Q: What surface does this minibinder cover? The target is a WAPL domain-containing protein from rosids, possibly a single domain of it, and the binder has 81 residues.

Target sequence: MIVEAYSALLLAFLSTESRSIRNAIRDYLPKRDLAILVPVLDRFVAFHTTLNMIPPETHKAVMEVIESCKLP

Starting binder: MEEIIKELVEFLKKFSKVDPESDDYSYEEIVKVLKELKEIVEENILEKLEDPEMKKRIKLALGFMKDVIEILEEELEKEKQ

This is the structural model for those sequences.
């Protein structure tokens, strides 16, 4: 669960680096769809919000990357 | 970079199969895996990134992993003493 969440967060951040990296990540993911990361990242946010340890800047960055995973 | 991406996807797949109800992984095993993941990112991704904004994002993820590792290590120390 926690390792899955951090792996998904890292993959999501990397997917915004370039189209080439995004395509490589997509090709390795099940169903070749970055959207599969979204439920994992939603749980990540909920978990860390419960801990009350998410700075606003960090929360914004994670939400932005979640939205990016929904795009082609 | 592709080998790193493959390794991250393998971590994602491995731990997505873990049944939360079964408790297949102890805190000690989770800490070990998180430290391994953190080292991989620091050695293979962070140093190779040139974009300051991407470095900042990766450092945020590393900070989260560090915080969780510390919390789990504290719980492990209490239980093993």
């Amino acid at each position: 669960m926690i390792v899955e969440a951090y792996s998904a967060l890292l993959l999501a951040f990397l997917s915004t680096e370039s189209r080439s990296i995004r395509n490589a990540i997509r090709d390795y993911l099940p169903k070749r769809d970055l959207a599969i990361l979204v439920p994992v990242l939603d749980r990540f946010v909920a978990f860390h919000t419960t801990l009350n340890m998410i700075p606003p800047e960090t929360h914004k960055a994670v939400m932005e990357v979640i939205e990016s995973c929904k795009l082609p | 970079m592709e080998e790193i991406i493959k390794e991250l996807v393998e971590f994602l797949k491995k731990f997505s199969k873990v049944d939360p109800e079964s408790d297949d992984y102890s805190y000690e095993e989770i800490v070990k895996v998180l430290k391994e993941l953190k080292e991989i990112v620091e050695e293979n991704i962070l140093e190779k990134l040139e974009d300051p904004e991407m470095k900042k994002r990766i450092k945020l993820a590393l900070g989260f992993m560090k915080d969780v590792i510390e919390i789990l290590e504290e719980e492990l120390e209490k239980e093993k003493q």

A: It covers a largely hydrophobic, helical surface. Three binder helices gather around the target's Val3, Tyr6, Leu10, Leu11, Phe13 and Leu14, reaching out to its Glu17, Tyr28 and His48. Every structure here, and every gain, loss or tie, is computed rather than measured.

Q: How does L49I alter the way the binder recognises the target?

A: Predicted recognition is essentially unchanged. In a binder loop, Leu49 grazes target Glu17, while isoleucine grazes target Leu14 instead. Neither is much engaged, which may explain the tie. The starting sequence remains the working design, the one each new candidate is built on and compared with.

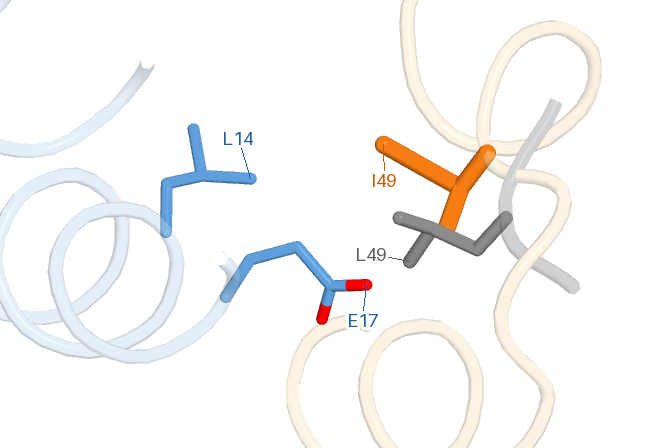
L49I beside target Leu14 and Glu17, with the old side chain in gray, the new one in orange and target residues in blue. These views use one predicted model apiece and draw its polar contacts as dashes; the text counts only contacts that most of the models share.

Q: Does V68D make the binder bind the target better?

A: Yes, predicted binding goes up. Val68, in the binder's third helix, rests against target Ile2 and Tyr6. Aspartate keeps those contacts and adds hydrogen bonds to target Tyr6 and His48. Its carboxylate probably satisfies polar groups that valine can only sit beside. V68D joins the working design.

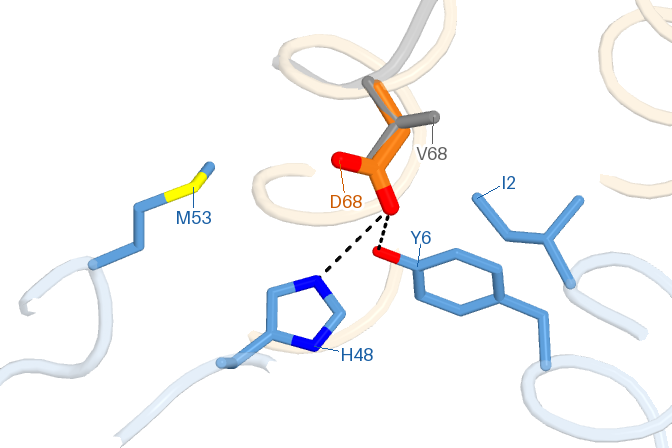
V68D with target Ile2, Tyr6, His48 and Met53.

Q: Is binding impaired by F15Y, E53S and R57K together?

A: No, it is predicted to be preserved. In the binder's first helix, Tyr15 keeps phenylalanine's contacts with target Val3 and Glu4 but loses Met1. In the third helix, position 53 has no consistent partner either way, and Lys57 stays against target Phe13 without arginine's salt bridge to target Glu64. With no net gain, this candidate is set aside.

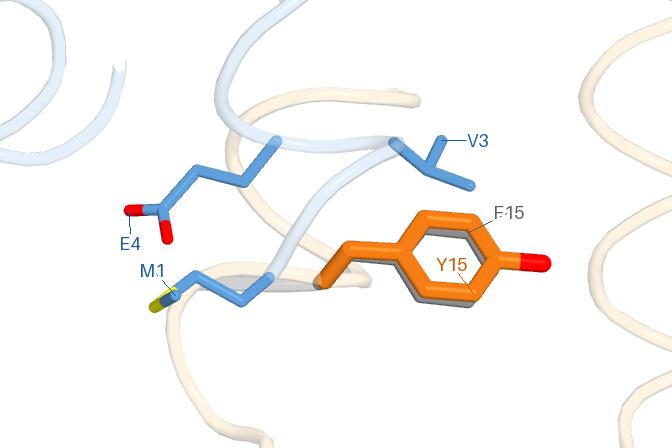
F15Y with target Met1, Val3 and Glu4.

Q: Tell me what M54V does to affinity for the target.

A: It raises the predicted affinity. Met54, early in the binder's third helix, touches target Phe13, Thr16 and Glu17, and the shorter valine gives up Phe13. Nearby, binder Leu49 gains contact with target Leu14, and binder Asp51 gains a backbone hydrogen bond with target Glu17. A compact side chain may let that loop settle closer. M54V is carried forward.

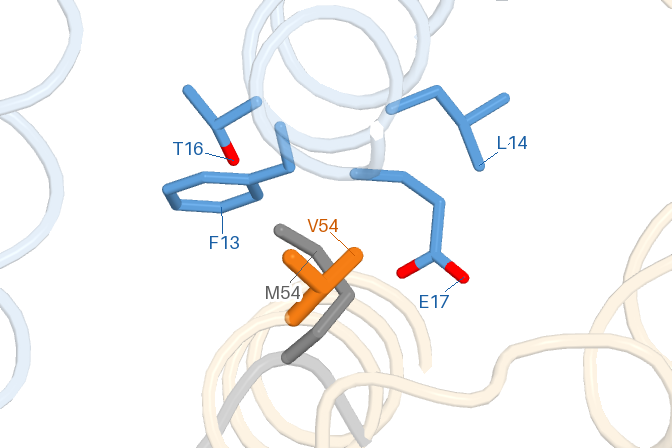
M54V with target Phe13, Leu14, Thr16 and Glu17.

Q: Rate D51S, R57K and F64Q as a set: helps, hurts or neutral?

A: It helps, by the prediction. In the binder's loop, Ser51 keeps the backbone hydrogen bond with target Glu17 while removing a negative charge beside it. Binder Lys57 does what arginine does, touching target Phe13 and Ala61 and pairing with Glu64. In the third helix, Gln64 keeps phenylalanine's interactions with target Tyr6, trades target Ile54 for His48, and hydrogen-bonds to the backbone of target Met53. Reduced repulsion and the new hydrogen bond are both plausible causes, but no mutation can be credited alone. All three enter the working design.

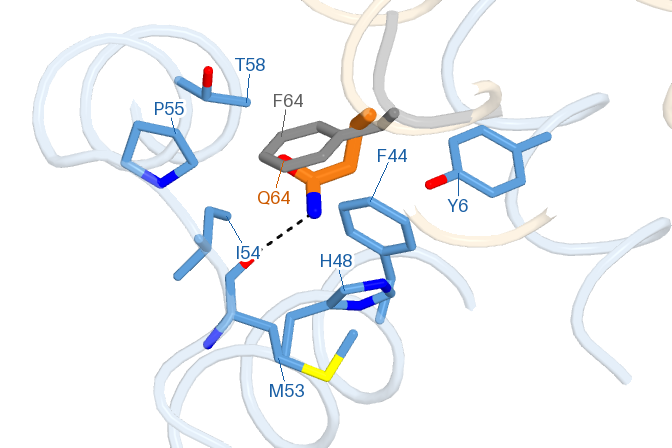
F64Q among target Tyr6, Phe44, His48, Met53, Ile54, Pro55 and Thr58.

Q: Is binding to the target preserved in the E50H variant?

A: Yes, modelled binding is essentially preserved. This binder loop position has a backbone hydrogen bond with target Glu17 before and after, so the side chain probably matters little. Glu50 stays.

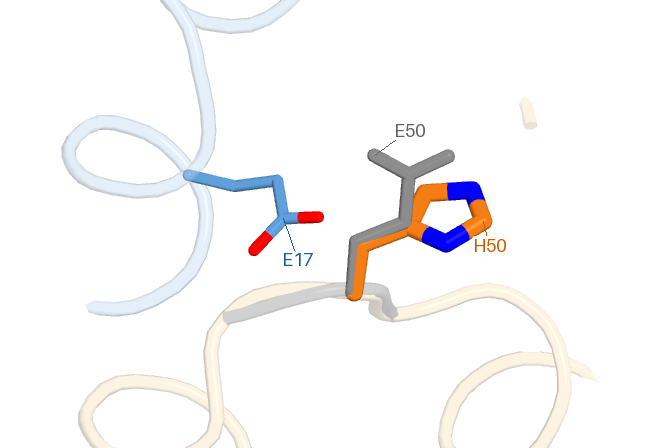
E50H beside target Glu17.

Q: How do F11A, L49Y and I58K together alter recognition?

A: Predicted recognition becomes far worse. Ile58, in the binder's third helix, nestles against target Leu10, Phe13 and Leu14, whereas lysine only brushes the first two. In the loop, Tyr49 loses leucine's contact with target Leu14 and hardly reaches Glu17. Position 11, in the first helix, is marginal with either residue. A charge facing a hydrophobic patch is a likely cost, though this candidate does not isolate it. None of these mutations is kept.

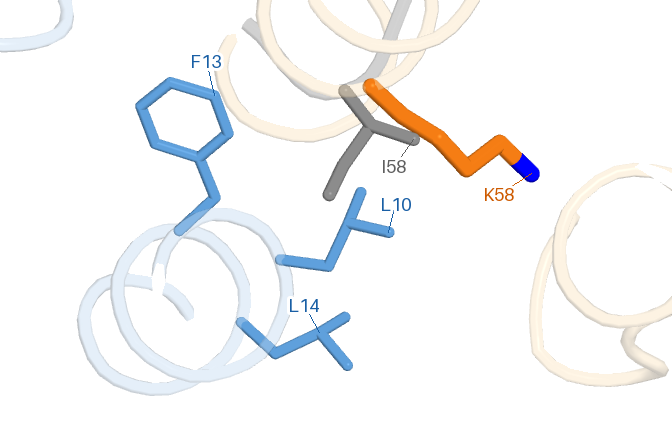
I58K facing target Leu10, Phe13 and Leu14.

Q: Does K56R improve binding?

A: No, computed binding stays about the same. Lysine and arginine both form a salt bridge from the binder's third helix to target Glu57, so either positive group seems to serve. The working design keeps Lys56.

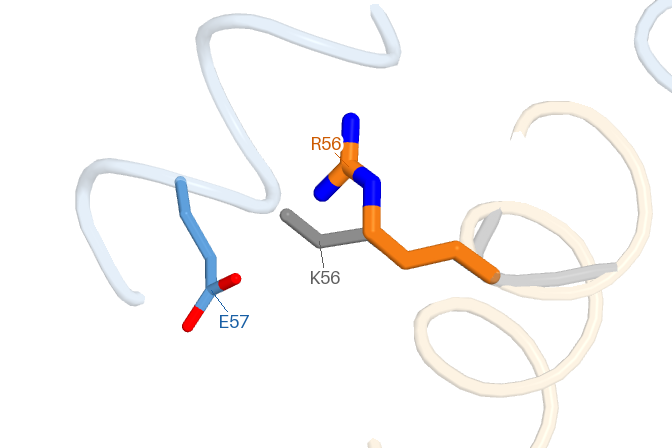
K56R beside target Glu57.

Q: Is binding impaired by the combination of V33L, L34I and L60N?

A: Yes, it is predicted to be impaired. In the binder's second helix, Leu33 meets target Val3 as valine does, but Ile34 only skims target Ile2 and Val3, where leucine fits closely. In the third helix, Asn60 likewise loses most of leucine's contact with target Glu57 and Thr58. Looser packing at either site could be responsible, and the candidate is dropped.

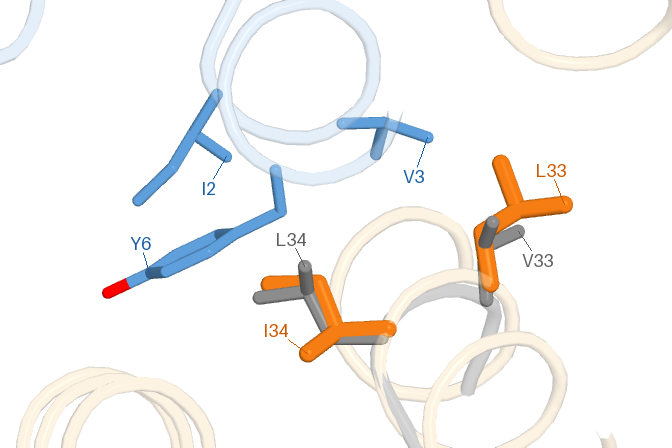
L34I and V33L with target Ile2, Val3 and Tyr6.

Q: What does F15Y do to affinity on its own?

A: It leaves predicted affinity about where it is. Binder Tyr15 lies against target Val3 and Glu4, like phenylalanine, and in this candidate also reaches Met1. The shared aromatic ring seems to do the work, with the hydroxyl adding little. Phe15 stays.

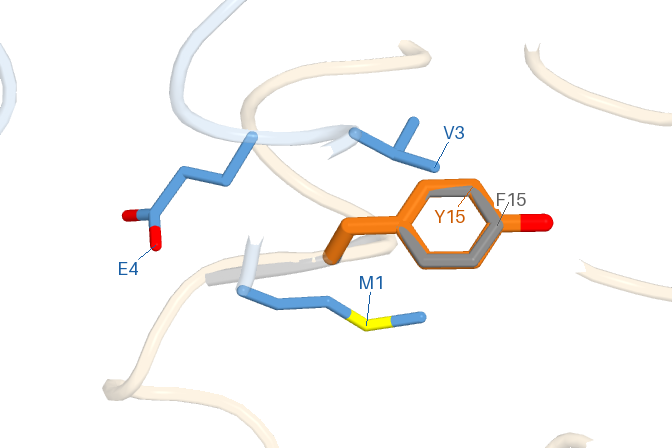
F15Y beside target Met1, Val3 and Glu4.

Q: Is D67I helpful, harmful or neutral?

A: Neutral, in the prediction. Asp67, in the binder's third helix, has no lasting contact with the target, and isoleucine only just reaches target Met53. The position is probably too peripheral for the added hydrophobic surface to count, and the mutation is not adopted.

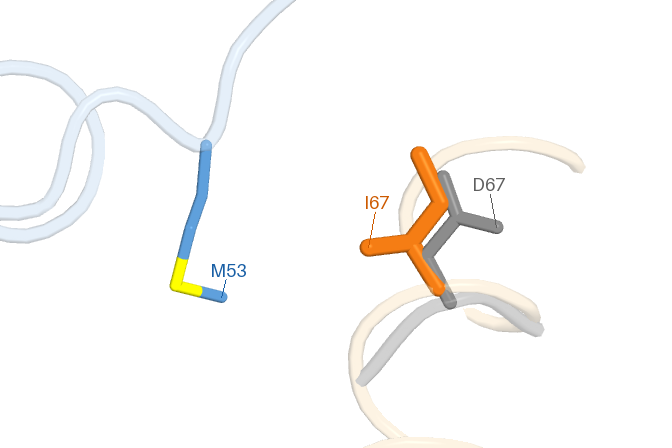
D67I near target Met53.

Q: Does the F15D variant preserve binding?

A: No, predicted binding is reduced. Binder Asp15 gains a hydrogen bond to the backbone of target Met1, but it loses the ring's contact with target Val3 and puts a negative charge beside target Glu4. Since tyrosine is tolerated here, the lost ring and the repulsion probably outweigh the new bond. The working design retains Phe15.

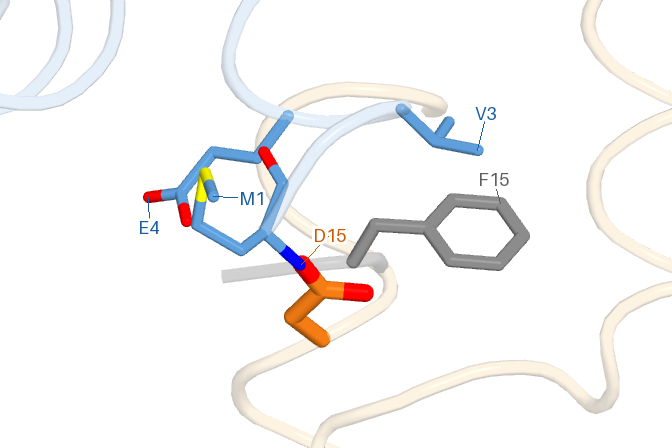
F15D with target Met1, Val3 and Glu4.

Q: What happens to recognition with E50Q, V54L and M65P?

A: It worsens greatly in the model. Binder Gln50 keeps the backbone hydrogen bond with target Glu17, and binder Leu54 exchanges target Thr16 for Phe13. Pro65, in the third helix, still touches target Tyr6 but lacks methionine's backbone hydrogen bond with it. Binder Leu37 also loses target Tyr6 and Leu10. Proline has no amide hydrogen and tends to distort helices, so it is a natural suspect, although the larger residue at 54 may contribute too. The set is discarded.

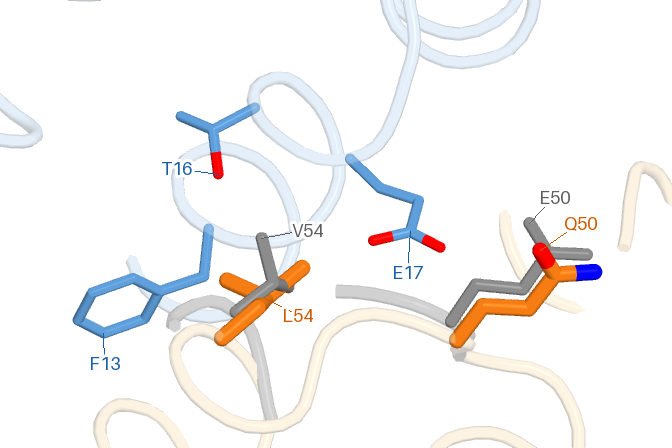
V54L and E50Q with target Phe13, Thr16 and Glu17.

Q: Does the binder do any better with E50K?

A: No, expected binding is about the same. Binder Lys50 keeps the backbone hydrogen bond with target Glu17 but gains no salt bridge, and neighbouring Leu49 loses touch with target Leu14. Tolerance of even a charge reversal again suggests that position 50 acts through its main chain. The working design is unchanged.

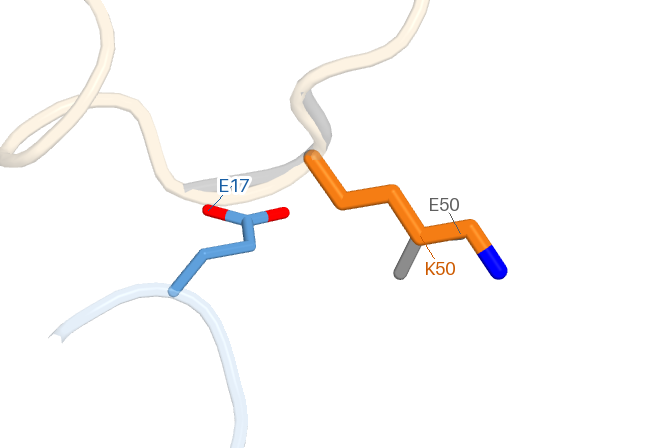
E50K beside target Glu17.

Q: Does L60M impair binding?

A: No, predicted binding holds. Binder Leu60 lies against target Glu57 and Thr58, while methionine keeps only Glu57. Binder Lys57 also loses its salt bridge to target Glu64, and binder Met65 its backbone hydrogen bond with target Tyr6. The contacts do not explain why these losses cost so little. Leu60 stays.

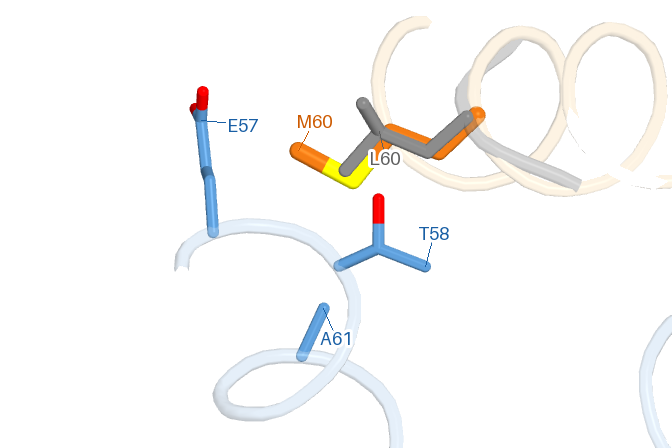
L60M with target Glu57, Thr58 and Ala61.

Q: Tell me how L60T affects affinity.

A: It lowers the computed affinity. Binder Thr60 keeps target Thr58 but loses Glu57, and farther off, binder Leu8 loses target Leu10. Given that methionine is tolerated, this site seems to prefer a longer nonpolar side chain. Threonine's branching next to the backbone also suits helices less well. The mutation is left out.

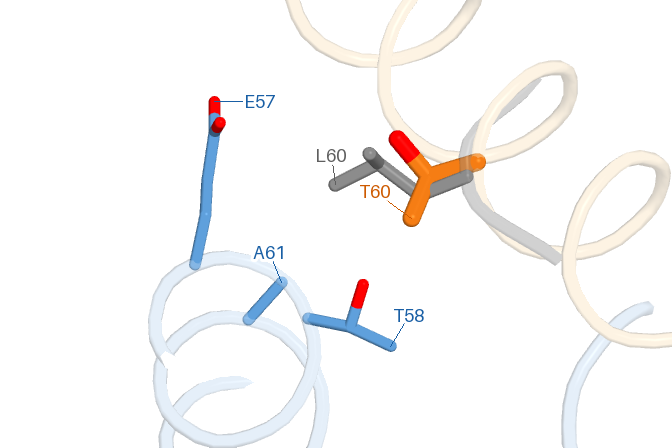
L60T with target Glu57, Thr58 and Ala61.

Q: How would you rate V9F: helps, hurts or neutral?

A: It hurts predicted binding. Val9, in the binder's first helix, sits against target Leu11 and Tyr28. Phenylalanine keeps both and adds Leu29, but binder Glu2 loses its hydrogen bond and packing with target Tyr28, and binder Lys13 loses target Pro30. The bulky ring may push its neighbours off the surface. Val9 is retained.

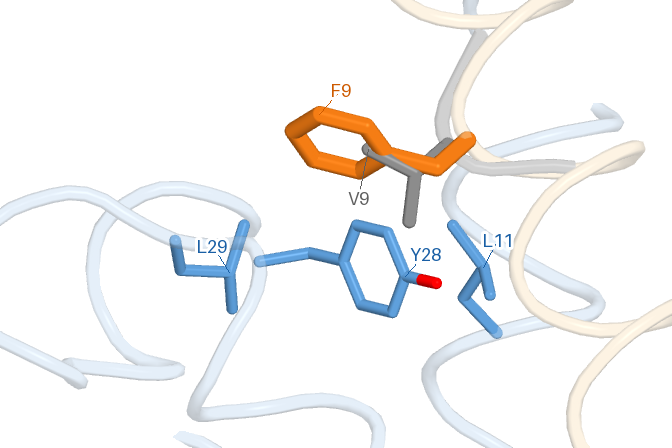
V9F with target Leu11, Tyr28 and Leu29.

Q: Is binding preserved with F11H?

A: No, it is predicted to fall. Both rings at binder position 11 make only glancing contact with target Val3 and Ser7, though with histidine, binder Leu12 loses target Ser7. These contacts explain little; phenylalanine may help hold the binder's own helices in place. Phe11 stays.

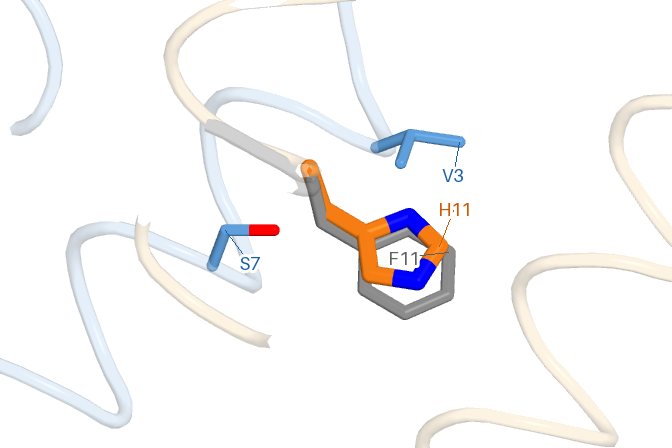
F11H near target Val3 and Ser7.

Q: Which design comes out best overall?

A: The working design carrying D51S, M54V, R57K, F64Q and V68D. It is predicted to bind far better than the start, and its interface is modelled with confidence.

Final binder: MEEIIKELVEFLKKFSKVDPESDDYSYEEIVKVLKELKEIVEENILEKLESPEVKKKIKLALGQMKDDIEILEEELEKEKQ

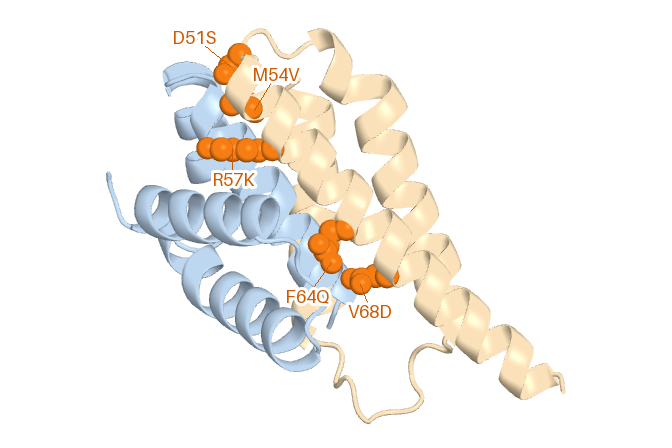
The whole final complex, with the target in pale blue, the binder in pale orange and the side chains that differ from the start as orange spheres.

Q: So what does this target want from a binder?

A: The predictions favor a hydrophobic centre with well-placed polar groups around it. Binder Leu8, Leu37, Val41, Ile45 and Ile58 cover the patch formed by target Leu10, Leu11, Phe13 and Leu14. Elsewhere on the binder, the preferences are compact valines at 9 and 54, phenylalanine at 11, an aromatic ring at 15, and leucine or methionine at 60.

Near target Tyr6 and His48, they favor hydrogen bonding from binder Asp68. Binder Gln64 in the same region, and uncharged Ser51 beside target Glu17, are supported only as a set with Lys57. Binder position 56 accepts lysine or arginine opposite target Glu57, while 50 and 67 tolerate the replacements tried.

The predictions argue against aspartate at binder position 15, a bulky ring at 9, histidine at 11 and threonine at 60. Lysine at 58 and proline at 65 also look best avoided, though each appears only alongside other mutations.